Antibody Fv designs against a Hyphomicrobiales transporter

Target sequence: MRFSARNILSGTILKVTRGATTAHVVVEVAPGRILTASITTEAVDDLDLRVGMAVAAVIKASDVMIAID

Starting Fv, numbered sequentially along each chain: VH: EVQLQESGPGLVKPGGSLSLSCAASGFTFSDFAMSWVRQTPERGLEWVAYIFQLGSTTYAPSTVKGRFTVSRDNAKNTLYLQMNSLTSEDTAVYYCAAILYPNGKQITYWGQGTLVTVSS VL: DIQMTQSPASLSASVGDRVTITCRASENIYKYLAWYQQKPGKSPKLLVYNAKTLQEGVPSRFSGSGSGTDFSLTISSLQPEDFATYYCQHEYSLPYTFGSGTKLEIK

Predicted structure:
Amino acid sequence: MRFSARNILSGTILKVTRGATTAHVVVEVAPGRILTASITTEAVDDLDLRVGMAVAAVIKASDVMIAID
Amino acid sequence: EVQLQESGPGLVKPGGSLSLSCAASGFTFSDFAMSWVRQTPERGLEWVAYIFQLGSTTYAPSTVKGRFTVSRDNAKNTLYLQMNSLTSEDTAVYYCAAILYPNGKQITYWGQGTLVTVSS
Amino acid sequence: DIQMTQSPASLSASVGDRVTITCRASENIYKYLAWYQQKPGKSPKLLVYNAKTLQEGVPSRFSGSGSGTDFSLTISSLQPEDFATYYCQHEYSLPYTFGSGTKLEIK
Repeated sequence: MRFSARNILSGTILKVTRGATTAHVVVEVAPGRILTASITTEAVDDLDLRVGMAVAAVIKASDVMIAID
Repeated sequence: EVQLQESGPGLVKPGGSLSLSCAASGFTFSDFAMSWVRQTPERGLEWVAYIFQLGSTTYAPSTVKGRFTVSRDNAKNTLYLQMNSLTSEDTAVYYCAAILYPNGKQITYWGQGTLVTVSS
Repeated sequence: DIQMTQSPASLSASVGDRVTITCRASENIYKYLAWYQQKPGKSPKLLVYNAKTLQEGVPSRFSGSGSGTDFSLTISSLQPEDFATYYCQHEYSLPYTFGSGTKLEIK
């Protein structure tokens, strides 16, 4: 499978928190660096996402914000 | 050939410290989450440490939190457990274990175990 | 922490018997339950993961069942090599706790 998204970050799932409709999946993409995804609980179940699983975070370039101090 | 080999047995006095190591071969060590599990005849199997693939995130149960520290060196394919403030309750066989969840399956490897004795 | 209550603590059975071991979680762990077999002097061996999925190389006489909080392991026709201690473990959320074990002995 190929994606048009420009940001694809390999990582490992650290935590899955299931809500009624929405789940949060925390992914470690580098030492001490995490990303949090908000996806449907159905997607978590359909993909069988679990702690310790190797995944990729896929992010559209337009969804990346740049901040400075 | 997959192999996980814990460091040799240890004897330590109460209040003392001991470091365990586990050497891995025959698989891609950095792909696996690693853990330490201990066992006694009376209490059975008890999980005592877990470390994620990159080595930055770890967990320990309340029974050992603050006393046991897990770490890994992915360049040396080695898992470590630092055990401090030991008591007789910590006497057990200590296993290292490796877990990976590829494509909805599970791959799990175990070491042979090493005896740690905490005694006067 | 999620507690795993395993029963019975010990069980005597004869070759050819059907045996069932149970495990109850204190919270919903969905399907994320593993069963291990351990023989004296050996490390644990994974038999079943995700409650019902047999590990590769495990004989078909072993089966897992359940979801949520109540789980069981069944051996449909006990063989001499099945006399061992069996442990359940949840793998839903850290810490991954084990049941207290069931020692299966020859009658």

All structures and changes in binding described here are computed predictions, and none has been measured.

Round 1 tries heavy-chain G104→L / light-chain Y32→R, which is predicted to impair binding severely. In the parent, Y32 hydrogen-bonds to target R18 and D48 and packs against R50, while G104 only grazes D48. The variant cannot be placed with confidence. An arginine may be repelled by the target's arginines, or leucine may crowd the loop, but the effects cannot be separated.

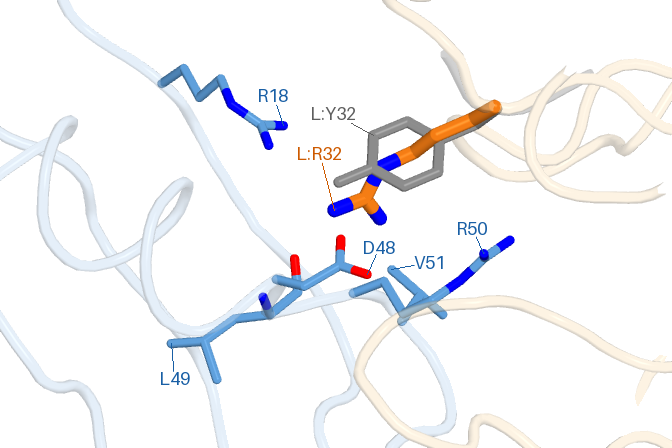
Light-chain Y32→R is overlaid on the parent's pose near target R18, D48 and R50, with the old side chain gray, the new one orange and target residues blue. These views use one predicted model apiece and draw its polar contacts as dashes; only those that persist from model to model count as bonds in the text.

In round 2, light-chain Y92→F is predicted to be neutral, and the parent stays. Tyrosine brushes target R18, and phenylalanine brushes R18 and V51, so the hydroxyl appears to contribute little.

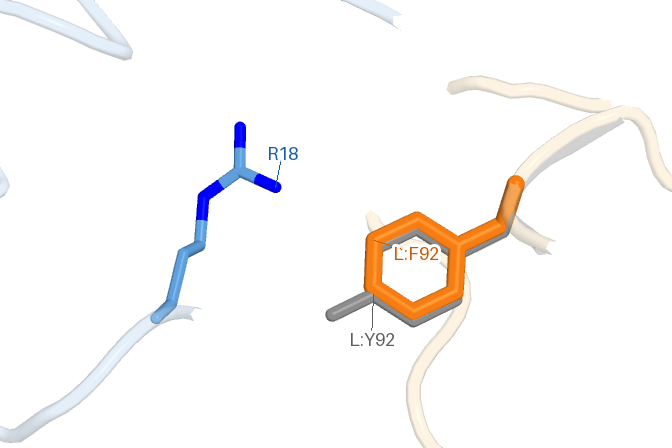
Light-chain Y92→F is shown beside target R18.

Heavy-chain F52→L, in round 3, is expected to hurt. This CDR-H2 phenylalanine packs against target L14 and V51, and the leucine variant has no reliable pose. A smaller, branched side chain may be unable to span that hydrophobic patch.

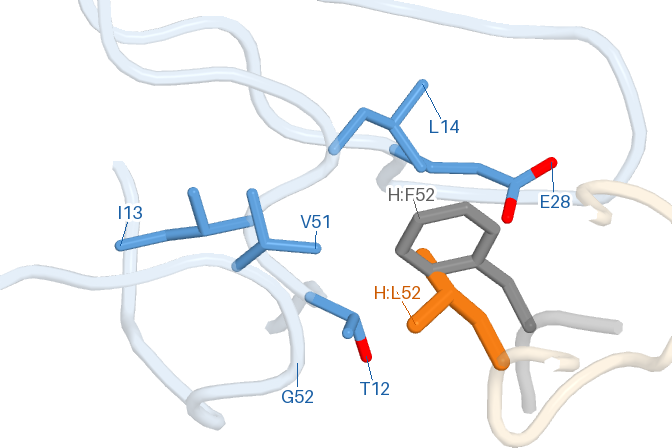
Heavy-chain F52→L is shown with nearby target residues, including L14 and V51.

Round 4 makes light-chain Y96→F, which ranks higher and becomes the parent. Where the CDR-L3 tyrosine only skims target V51, phenylalanine packs against it, and heavy-chain F52 gains packing on target G52. Removing the hydroxyl probably lets the ring settle against the nonpolar valine.

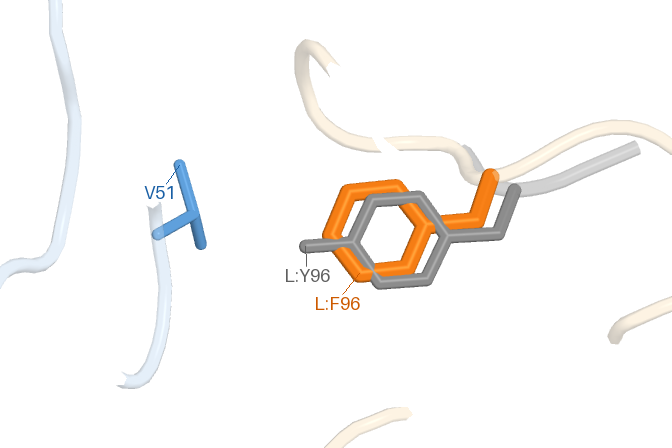
Light-chain Y96→F is shown beside target V51.

Heavy-chain L100→R / light-chain S93→D outperforms the parent in silico in round 5, and both replacements are carried forward. S93 has no lasting target contact, whereas aspartate forms a salt bridge with target K15. Position 100 makes no steady contact with either side chain. The new charge pair is the likelier explanation, though it is not tested alone.

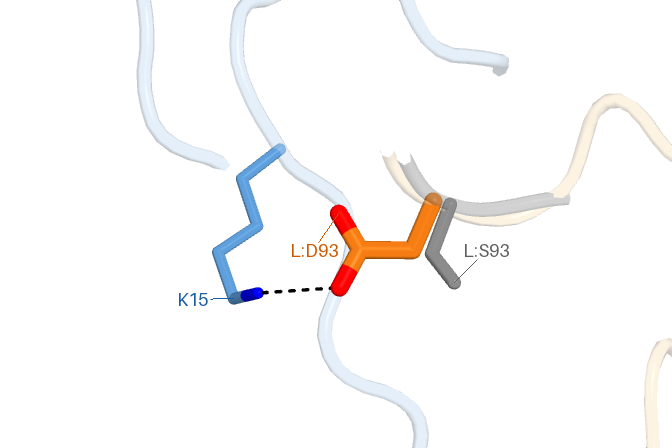
Light-chain S93→D is shown beside target K15.

Round 6 combines heavy-chain F52→L / S56→G / T57→S and ranks lower. Leucine packs on target T12 and L14 but loses V51. Glycine gives up the hydrogen bond of S56 to target E28 and its packing on P31, while S57 preserves the threonine's contacts with L14 and E28. New contacts elsewhere, including heavy-chain Q53 with target T12, evidently do not compensate. F52→L is a suspect, having also ranked lower alone.

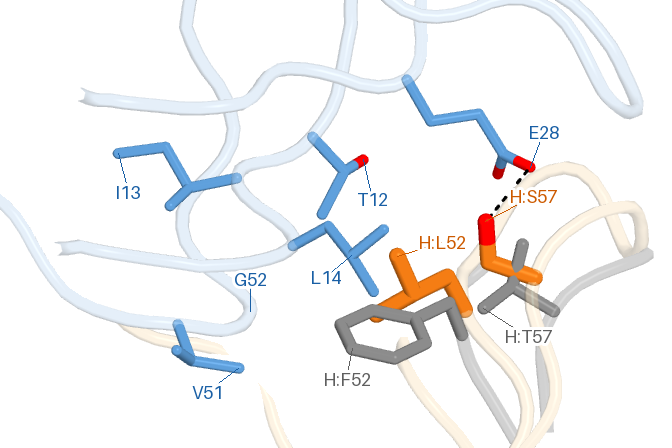
Heavy-chain F52→L / T57→S is shown with target residues including T12, L14, E28 and V51.

In round 7, heavy-chain A33→L / light-chain I29→V / Y92→D is predicted to be beneficial and gives the new parent. Positions 33 and 29 have no steady target contact before or after, and D92 only grazes target R18 and V51, dropping the tyrosine's faint contacts with V16 and T17. In the light chain, E91 gains a backbone hydrogen bond to target R50 and L94 packs on V51, while Y32 loses its bond to R18. Heavy-chain Y101 loses packing on target M53. The gain may come from a resettling of CDR-L3, with no single replacement clearly responsible.

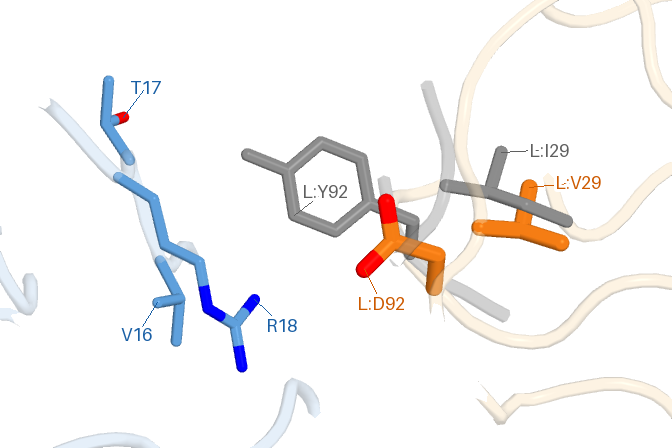
Light-chain Y92→D / I29→V is shown with target V16, T17 and R18.

Light-chain Y32→F / N50→S / D93→E underperforms in silico in round 8. Phenylalanine still packs on target R50 but lacks the hydroxyl that bonds to D48. Serine keeps the asparagine's hydrogen bond to R50. Glutamate, despite its matching charge, loses the salt bridge with target K15, suggesting that side-chain length matters. The backbone bond from light-chain E91 to R50 also goes, and any of these losses could contribute.

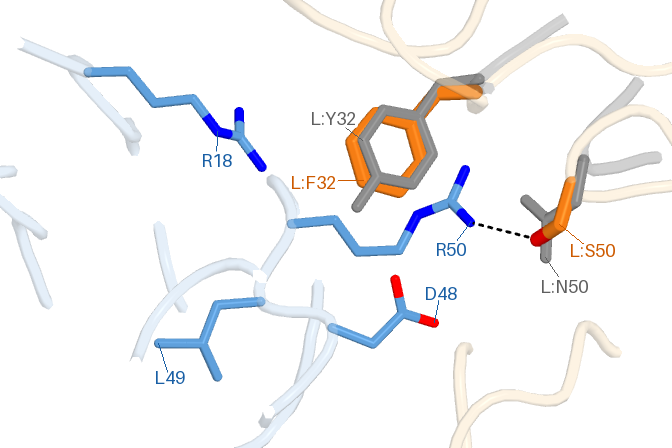
Light-chain Y32→F / N50→S is shown with target R18, D48, L49 and R50.

Round 9, heavy-chain I107→T, ranks level with the parent and is not kept. Neither side chain at this CDR-H3 position holds a target contact, consistent with the lack of effect.

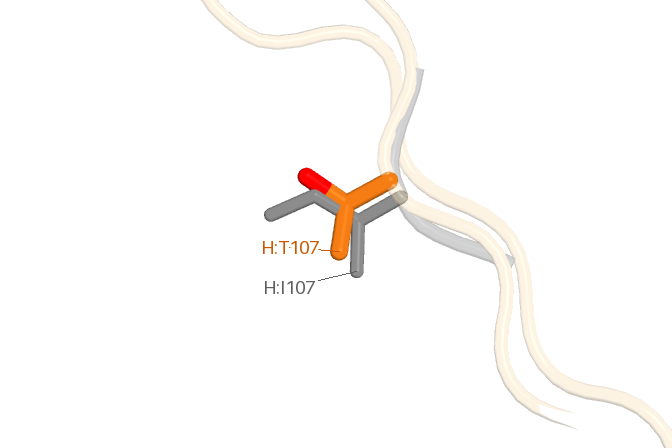
Heavy-chain I107→T is shown with no target residue close enough to draw.

Heavy-chain Q53→I / G104→I / light-chain D92→H is predicted to be deleterious in round 10. Q53 packs on target T12 and hydrogen-bonds to the backbone of G52. Isoleucine has no polar group to make that bond and hardly reaches T12. I104 adds packing on target D48, although a hydrocarbon is a poor partner for a carboxylate, and H92 remains peripheral. The lost hydrogen bond is a plausible cause, but it is not isolated.

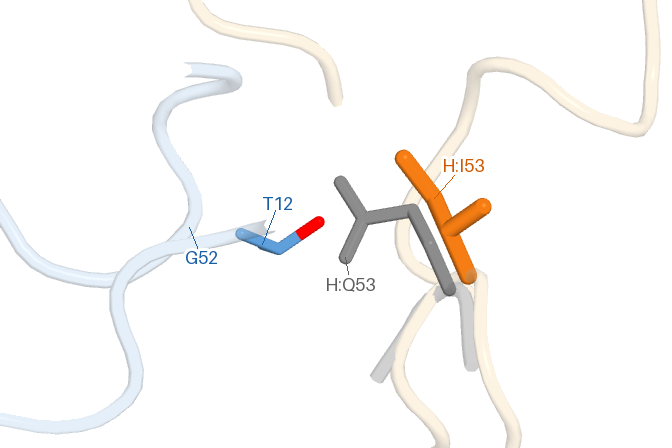
Heavy-chain Q53→I is shown with target T12 and G52.

In round 11, heavy-chain T58→K / light-chain T53→S is predicted to be neutral, leaving the parent in place. Neither position engages the target steadily before or after.

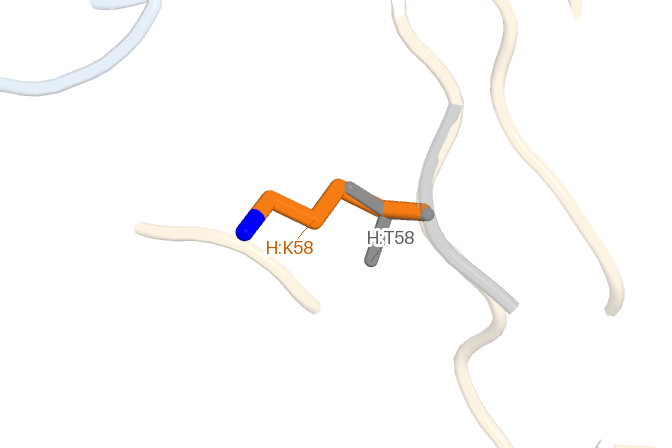
Heavy-chain T58→K is shown with no target residue in drawing range.

Round 12 tests heavy-chain T58→K alone, and its rank is about unchanged. The added positive charge finds no steady partner on the target, and it is not carried forward.

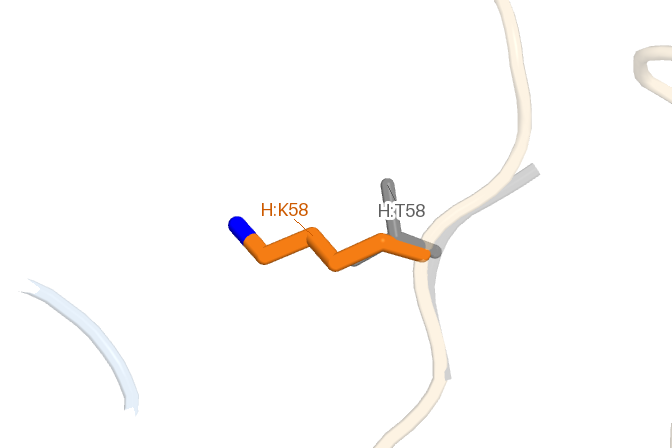
Heavy-chain T58→K is shown without any nearby target residue.

Light-chain D92→S, in round 13, is expected neither to help nor to hurt, so the parent stands. Serine skims target V51 but no longer R18, and light-chain E91 loses its backbone bond to R50. That bond and the charge at 92 both appear dispensable.

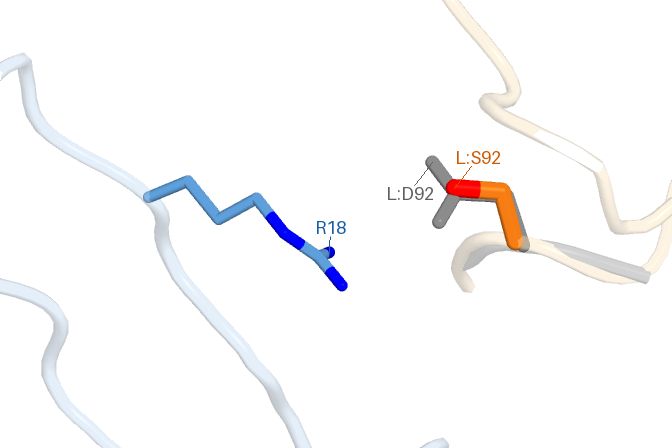
Light-chain D92→S is shown beside target R18.

Round 14 introduces heavy-chain Y101→S / light-chain K31→I and is predicted to impair binding. The CDR-H3 tyrosine lies against target R50 and G52, whereas serine only brushes R50 and M53. Isoleucine cannot replace the salt bridge from K31 to target D48. These losses seem to outweigh a new salt bridge between light-chain D92 and target R18.

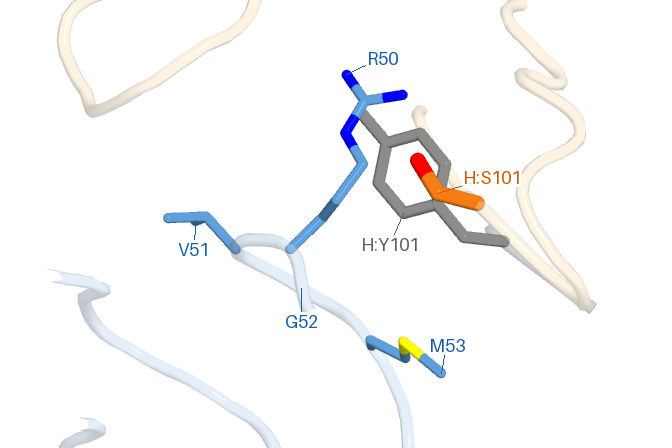
Heavy-chain Y101→S is shown with target R50, V51, G52 and M53.

Heavy-chain L54→F / S56→R / light-chain L94→P ranks far lower in round 15. F54 extends the leucine's packing on target E28, V29 and A30 to P31, and R56 turns a hydrogen bond with E28 into a salt bridge. In the light chain, however, P94 and F96 both lose their packing on target V51, and Y32 trades its bond to D48 for one to R18. Proline may distort CDR-L3, or the bulkier CDR-H2 may shift the whole Fv.

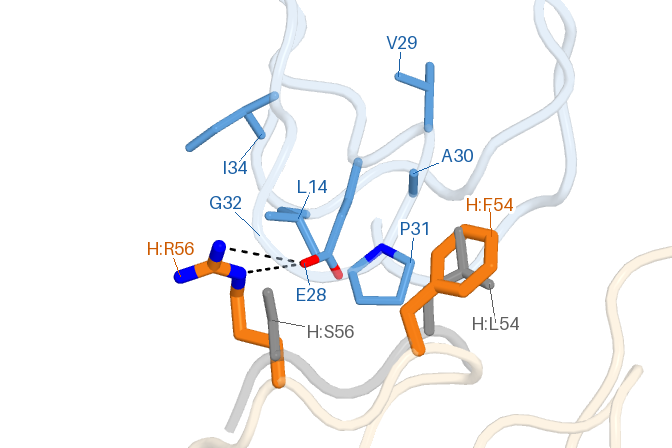
Heavy-chain L54→F / S56→R is shown with target residues including L14, E28, V29, A30 and P31.

Round 16 joins heavy-chain T58→K / I107→T / light-chain D92→S, which is predicted to improve binding and becomes the parent. K58 and T107 remain without steady target contacts, S92 just grazes target V51, and the backbone bond from light-chain E91 to target R50 is lost. Each replacement is neutral alone. Small effects may add up, but the contacts do not explain the gain.

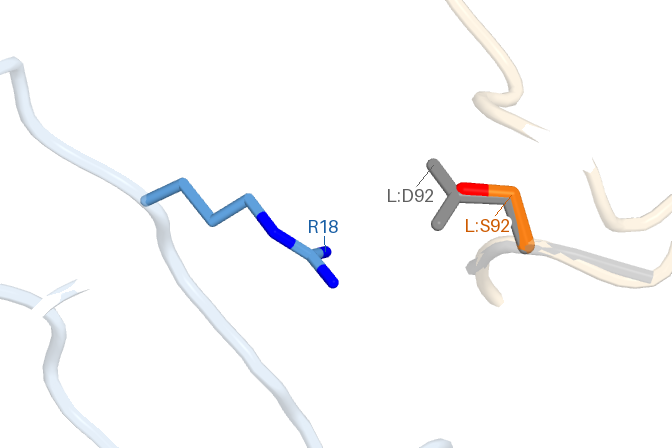
Light-chain D92→S is shown next to target R18.

In round 17, heavy-chain L54→G / Y101→I / light-chain D93→R is expected to hurt badly. Glycine exchanges the leucine's packing on target E28, V29 and A30 for a backbone hydrogen bond to E28. I101 keeps target R50 but loses G52, as does heavy-chain Q53. R93 forfeits the salt bridge and carries the same charge as target K15. Heavy-chain Q106 gains a bond to R50, but losses across several loops probably dominate.

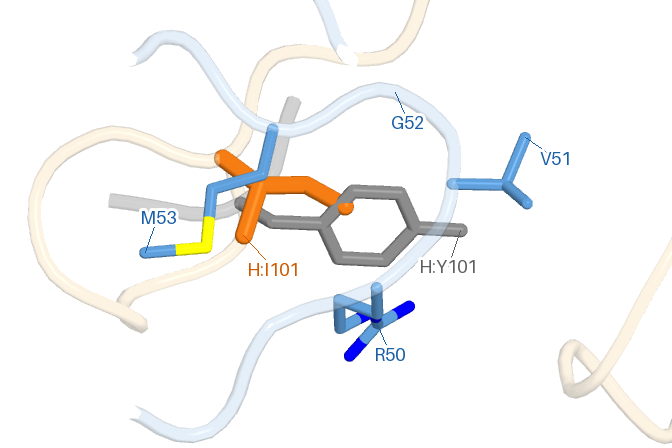
Heavy-chain Y101→I is shown with target R50, V51, G52 and M53.

The best design is the one from round 16, which ranks far above the start and has a confidently predicted interface. It carries heavy-chain A33→L / T58→K / L100→R / I107→T and light-chain I29→V / Y92→S / S93→D / Y96→F.

Final sequence: VH: EVQLQESGPGLVKPGGSLSLSCAASGFTFSDFLMSWVRQTPERGLEWVAYIFQLGSTKYAPSTVKGRFTVSRDNAKNTLYLQMNSLTSEDTAVYYCAAIRYPNGKQTTYWGQGTLVTVSS VL: DIQMTQSPASLSASVGDRVTITCRASENVYKYLAWYQQKPGKSPKLLVYNAKTLQEGVPSRFSGSGSGTDFSLTISSLQPEDFATYYCQHESDLPFTFGSGTKLEIK

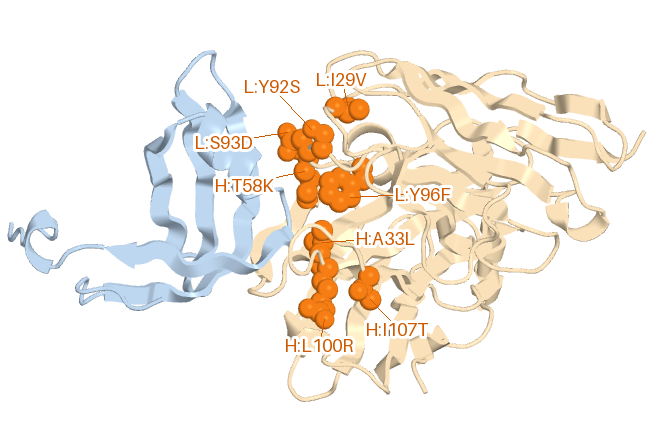
The final complex is shown with the target pale blue, the binder pale orange and side chains that differ from the start as orange spheres.

The predictions favor aromatic cover for the target's hydrophobic patch, with heavy-chain F52 on L14 and V51 and light-chain F96 on V51. Single replacements support both, as leucine at 52 and tyrosine at 96 rank lower. Nearby, the modelled interface uses heavy-chain L54 to pack on target E28 to A30, S56 to bond to E28, Q53 to bond to the G52 backbone, and the ring of Y101 to cover R50 and G52.

The target's charged residues appear to want complementary light-chain partners: K31 and the Y32 hydroxyl for D48, E91 and a hydrogen-bonding side chain at 50 for R50, and a short acidic D93 for K15. Light-chain Y30 packs on target R18. Light-chain 92 and heavy-chain 58 and 107 tolerate change.

The predictions argue against shrinking heavy-chain 52, 54 or 101, stripping the polar groups from heavy-chain 53 or light-chain 31 and 32, and placing arginine at light-chain 32 or 93. Bulk at heavy-chain 104, enlargement of heavy-chain 54 and 56, and proline at light-chain 94 also appear only in lower-ranked designs. Apart from heavy-chain 52, these cautions rest on combined replacements and remain inferences.